Side-chain replacements in a nanobody against a DUF1902 protein

The starting design was a 126-residue nanobody modelled against a DUF1902 domain-containing protein from Candidatus Competibacteraceae, with CDR3 lying along a target strand and CDR1 and CDR2 resting on a helical surface.

Target sequence: MTTLEIRAIWDDEAQVWYSVSDEVPGLCVEARTLDELIDIATALTPELLEANRMTPVDPVQLHITAERTTLAKAA

Starting nanobody: QVQLQESGGGLVQAGGSLRLSCAASERISLGSIMGWFRQGPGKEREFAAAIPWVLDSTYYADSVKGRFTISRDNDKNTVYLQMNSLKPDDTAVYYCAALQKYSIHRMRKGDGYDYWGQGTQVTVSS

With each chain numbered sequentially, binder Tyr102 made backbone hydrogen bonds to target Cys28 and Glu30 and leaned on target Ile40 and Leu44. Binder Lys101 and Arg106 formed salt bridges with target Glu30, while binder Leu30, Val54 and Leu55 covered the helical patch from target Leu44 to Ala51. All structures and effects here are a model's predictions, plausible but not confirmed by experiment.

1. Leu30Val/Leu55Gln/Ser103Gly changed the binder leucines resting on target Ala51 and on Leu44 and Glu47, plus a serine grazing target Glu30. The mutant was inferior by the score to its parent, the best design so far. The model could not place it reliably, perhaps because shorter or more polar side chains gave up hydrophobic contact.

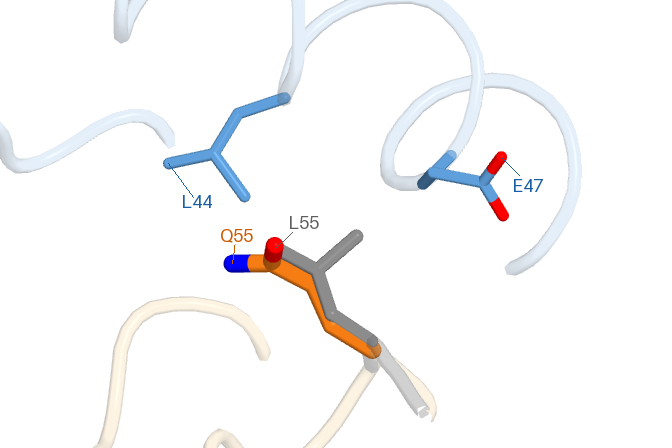
Leu55Gln overlaid on the parent's pose, with the old side chain gray, the new one orange, and target Leu44 and Glu47 blue. Each close-up shows one of several predicted models, with close polar atoms joined by dashes; some don't hold up in repeat predictions, and the text doesn't count them.

2. In Val54Ile/Tyr102Phe, the valine had touched target Glu47 and Leu48, and the tyrosine target Ile40 and Leu44. The pair was predicted to boost binding and became the parent. Binder Ile54 also reached target Leu44, while Phe102 kept the tyrosine's contacts. The added methyl group, the removal of a hydroxyl near nonpolar residues, or both could have been responsible.

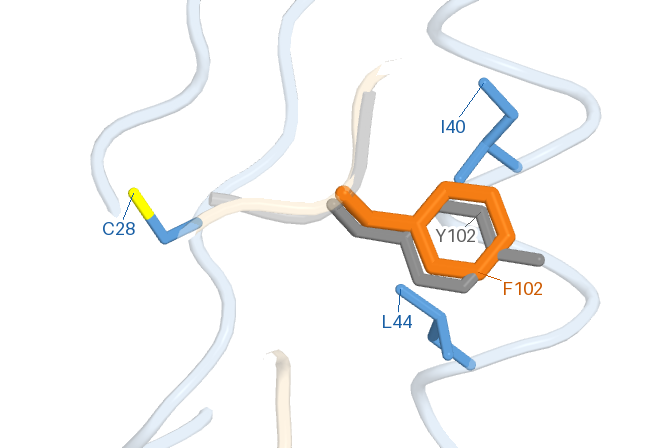
Tyr102Phe beside target Cys28, Ile40 and Leu44.

3. Leu30Glu/Leu55Phe/Phe102Tyr altered side chains that together covered target Ile40, Leu44, Leu48 and Ala51. It was computed to be unfavorable, and no dependable pose emerged. A charge facing nonpolar residues may have contributed, as may the extra bulk or the restored hydroxyl.

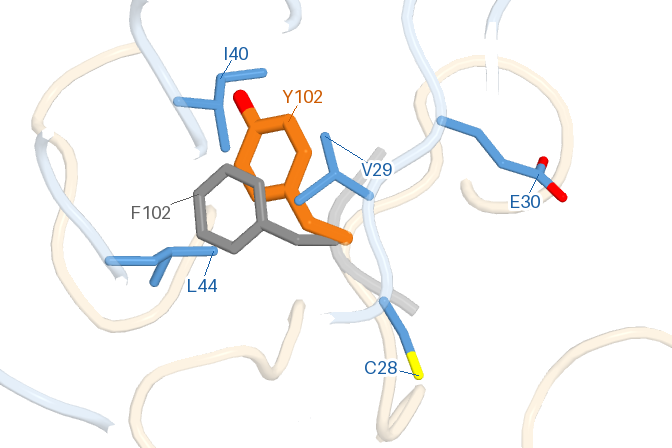
Phe102Tyr with target Cys28, Val29, Glu30, Ile40 and Leu44.

4. Gln100Gly removed a CDR3 side chain that only brushed target Cys28. The score was essentially unchanged, and the parent stayed. Glycine made similarly faint contact, suggesting that the glutamine added little here.

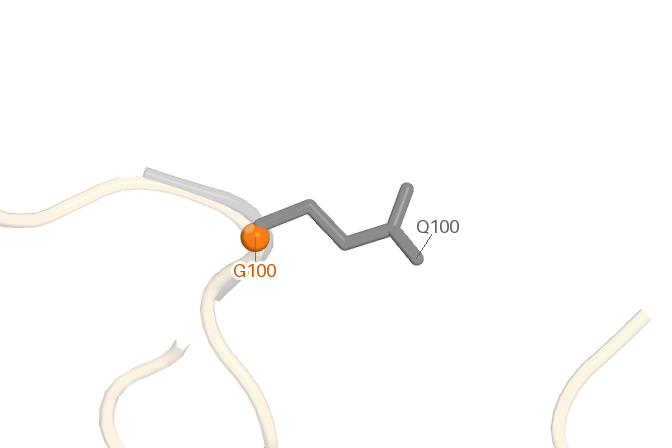
Gln100Gly, with no target residue near enough to show.

5. Leu55Asp/Phe102Tyr/Arg106Glu replaced two residues lying against target Leu44 and the arginine paired with target Glu30. By the model, this mutant was far less likely to bind. Its placement was uncertain, but one new carboxylate plausibly repelled target Glu30 while the other faced a greasy surface.

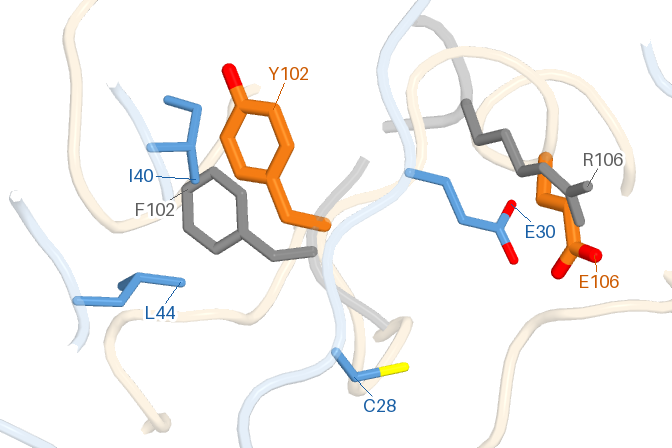
Phe102Tyr/Arg106Glu near target Cys28, Glu30, Ile40 and Leu44.

6. Before Leu30Trp/Ile54Val/His105Asp, the leucine touched target Leu48 and Ala51, the isoleucine target Leu44, Glu47 and Leu48, and the histidine target Glu30 and Arg32. The combination was expected to help and was carried forward. Binder Trp30 lay on target Ala51 and hydrogen-bonded to Asn52, and binder Asp105 formed a salt bridge with target Arg32. These gains probably outweighed the valine's loss of contact with target Leu44, though no replacement was tested alone.

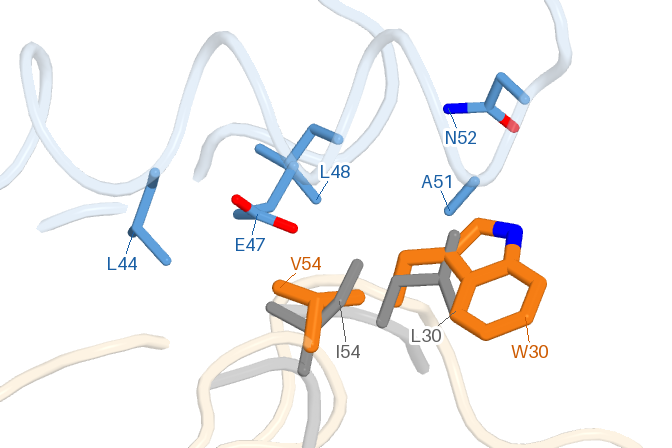
Leu30Trp/Ile54Val against target Leu44, Glu47, Leu48, Ala51 and Asn52.

7. Gln100Gly/Lys101Phe/Phe102Ser changed the glutamine near target Cys28, the lysine paired with target Glu30, and the ring on target Ile40 and Leu44. It was predicted to diminish binding sharply, and the model settled on no pose. Removing a salt bridge and a large hydrophobic side chain together was the likely cause.

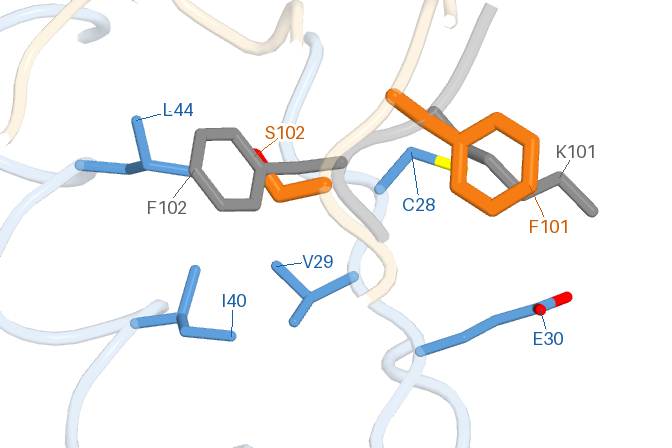
Lys101Phe/Phe102Ser with target Cys28, Val29, Glu30, Ile40 and Leu44.

8. Phe102Met exchanged only the ring on target Ile40 and Leu44. By the score, it was inferior to the parent. Methionine kept those contacts and the backbone bonds and added target Val29, while binder Val54 lost target Leu48. A rigid, flat ring may fill this spot better than a flexible chain.

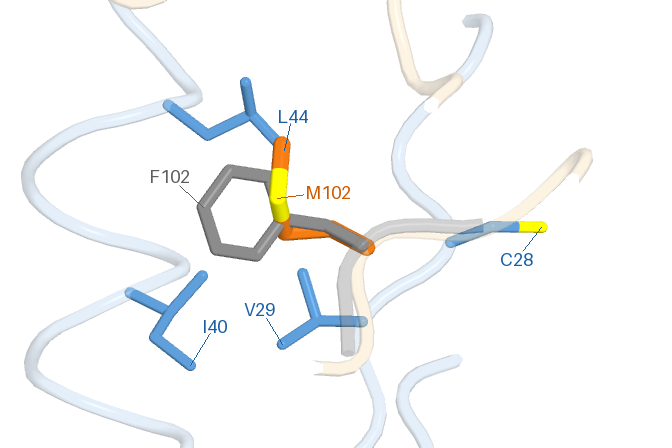
Phe102Met beside target Cys28, Val29, Ile40 and Leu44.

9. Gln100Gly was made again, now in the parent carrying Trp30 and Asp105, where the glutamine still just grazed target Cys28. This mutant was superior by the score and became the parent. Glycine gained no contact, and binder Val54 and Lys101 lost packing against target Leu48 and Glu30, respectively. The contacts did not explain the gain, which may have depended on the background.

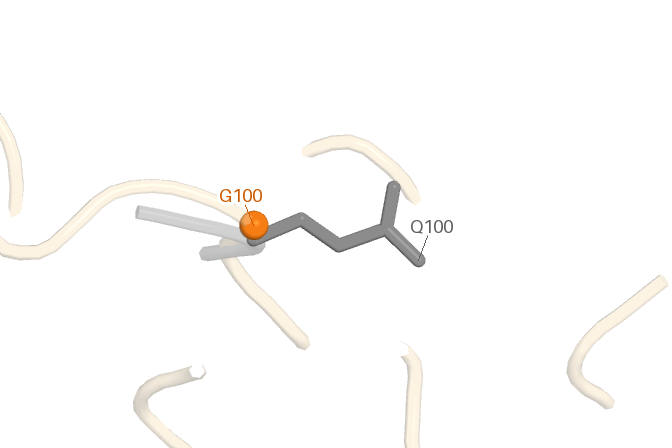
Gln100Gly in close-up, with no target residue in range.

10. Trp30Leu/Phe102Tyr replaced the tryptophan, which now both touched target Ala51 and hydrogen-bonded to its backbone, and the ring on target Ile40 and Leu44. The pair was computed to be strongly unfavorable. Both new residues kept the packing, but leucine could not donate that hydrogen bond. This loss, the cost of burying a hydroxyl, or both may have mattered.

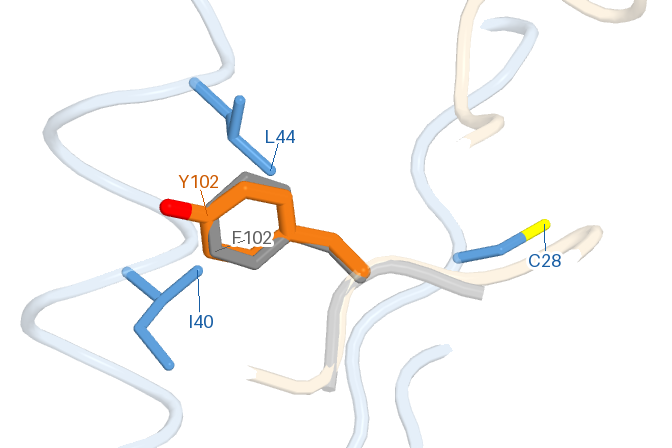
Phe102Tyr next to target Cys28, Ile40 and Leu44.

11. Ser103Arg lengthened a CDR3 residue that scarcely reached target Glu30. It was expected to hurt considerably. The arginine formed a salt bridge with that glutamate, against which binder Lys101 gained packing and binder Arg106 lost it. A further positive charge may have competed for an acid that already had partners.

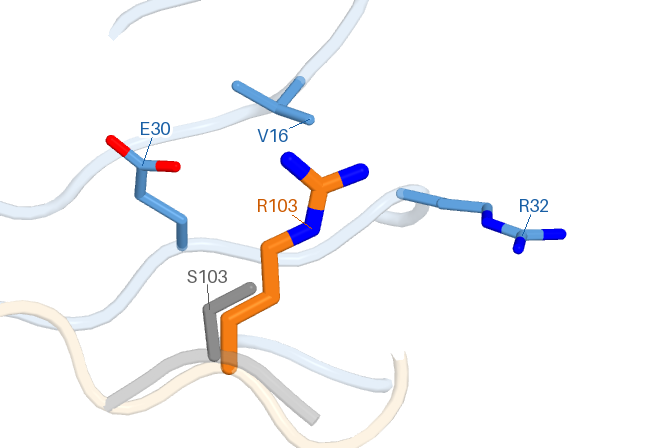
Ser103Arg with target Val16, Glu30 and Arg32.

12. Gly31Ile added a branched side chain where CDR1 skimmed target Gly26 and Leu48. The model made this mutant much less likely to bind. The isoleucine found no lasting contact, binder Trp30 lost its hold on target Ala51, and binder Lys101 shifted its packing from target Cys28 to Glu30. The loop probably needed glycine's small size or backbone freedom.

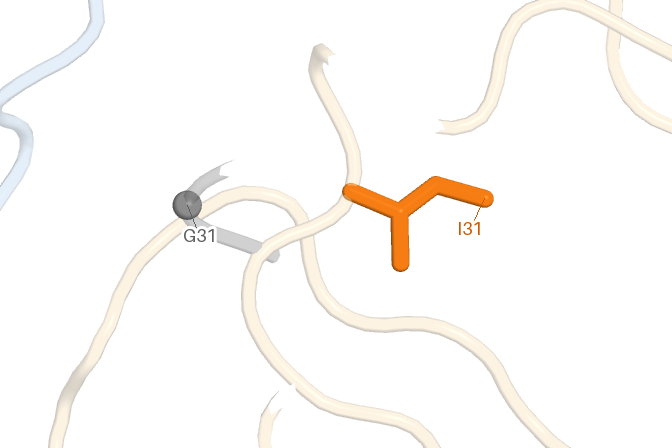
Gly31Ile with the parent overlaid on the mutant's pose and no target residue near enough to show.

13. Gly31Ala/Phe102Met changed the same glycine near target Gly26 and Leu48, along with the ring on target Ile40 and Leu44. It was far inferior by the score. Alanine made only glancing contacts, methionine kept the ring's, and binder Ile104 reached target Ile40, but binder Trp30 lost its hydrogen bond. That loss echoed Gly31Ile, hinting that even a methyl group disturbed CDR1, although methionine probably shared the cost.

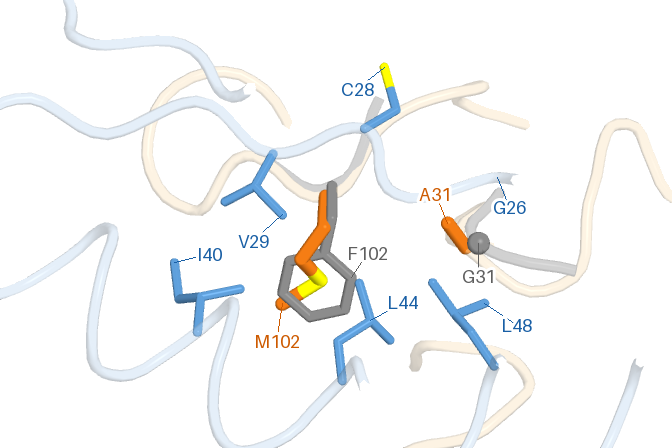
Gly31Ala/Phe102Met among target Gly26, Cys28, Val29, Ile40, Leu44 and Leu48.

14. Phe102Leu/Ser103Ala/Asp105Leu replaced the ring on target Ile40 and Leu44, the serine near target Glu30, and the aspartate paired with target Arg32. It was predicted to diminish binding greatly. No reliable pose was found, possibly because the aromatic ring and a charge pair went at once.

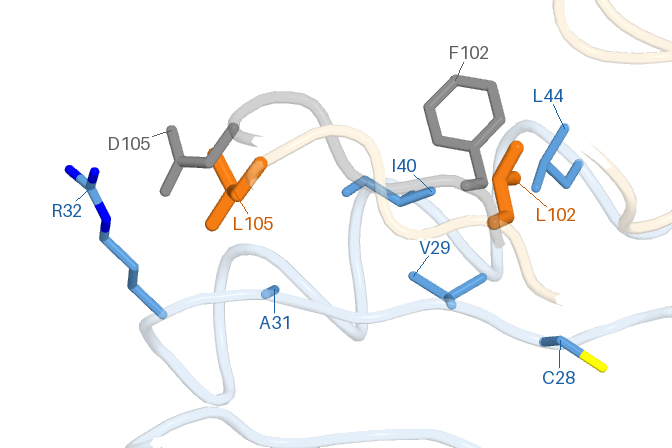
Phe102Leu/Asp105Leu with target Cys28, Val29, Ala31, Arg32, Ile40 and Leu44.

15. Asp105Ser/Arg106Tyr changed the salt-bridge partners of target Arg32 and Glu30. The result was computed to be unfavorable. Serine made no consistent contact, and tyrosine lay against target Glu30 without complementing its charge, so the missing salt bridges were the likely reason.

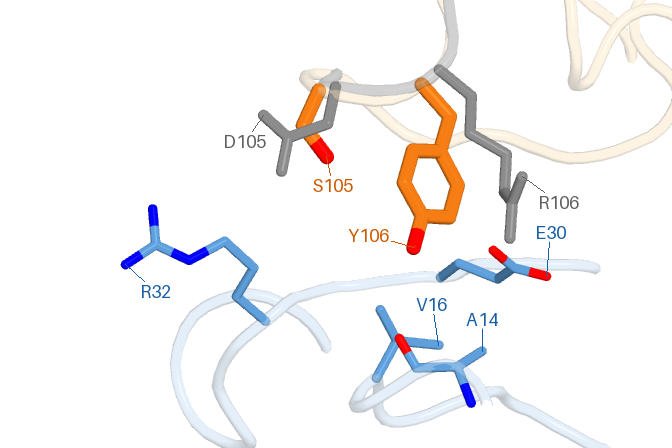
Asp105Ser/Arg106Tyr near target Ala14, Val16, Glu30 and Arg32.

16. Phe102Leu/Arg106Ser swapped the ring on target Ile40 and Leu44 and the arginine on target Glu30. These replacements were expected to hurt badly. Leucine retained the ring's contacts, whereas serine hardly reached the glutamate. The lost salt bridge probably mattered, though leucine may also have filled the site less well.

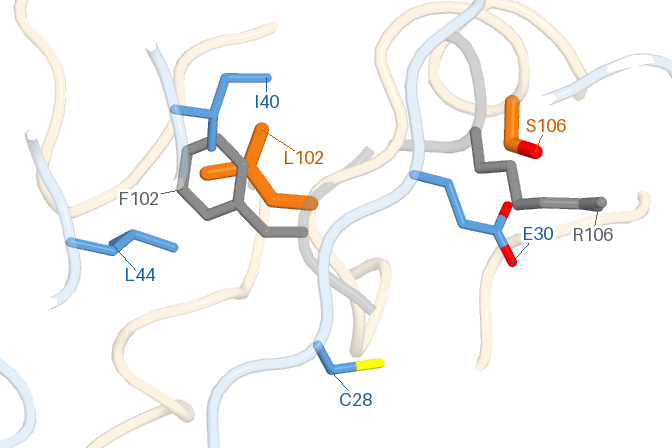
Phe102Leu/Arg106Ser beside target Cys28, Glu30, Ile40 and Leu44.

The best design overall was mutant 9, which differed from the start by Leu30Trp/Gln100Gly/Tyr102Phe/His105Asp. It was far superior to the start by the score, with a moderately confident predicted interface.

Final nanobody: QVQLQESGGGLVQAGGSLRLSCAASERISWGSIMGWFRQGPGKEREFAAAIPWVLDSTYYADSVKGRFTISRDNDKNTVYLQMNSLKPDDTAVYYCAALGKFSIDRMRKGDGYDYWGQGTQVTVSS

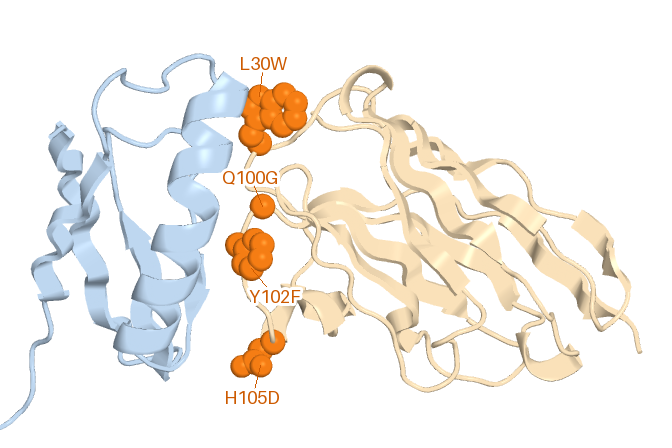
The final complex, with the target pale blue, the binder pale orange, and side chains that differ from the start as orange spheres.

The predictions favor a CDR3 that pairs its backbone with target Cys28 and Glu30 and sets a nonpolar ring, binder Phe102, on target Ile40 and Leu44. Around it they favor matched charges: binder Lys101 and Arg106 for target Glu30, and binder Asp105 for target Arg32. On the helical surface they favor binder Trp30, which can both pack and donate a hydrogen bond, with glycine beside it at 31 and aliphatic side chains at 54 and 55. Glycine at binder position 100 was neutral or helpful, depending on the parent.

Single replacements argue against methionine at binder position 102, another positive charge at 103 and bulk at 31. Combined replacements suggest, less directly, avoiding polar residues at binder positions 55 and 102 and keeping the salt bridges intact.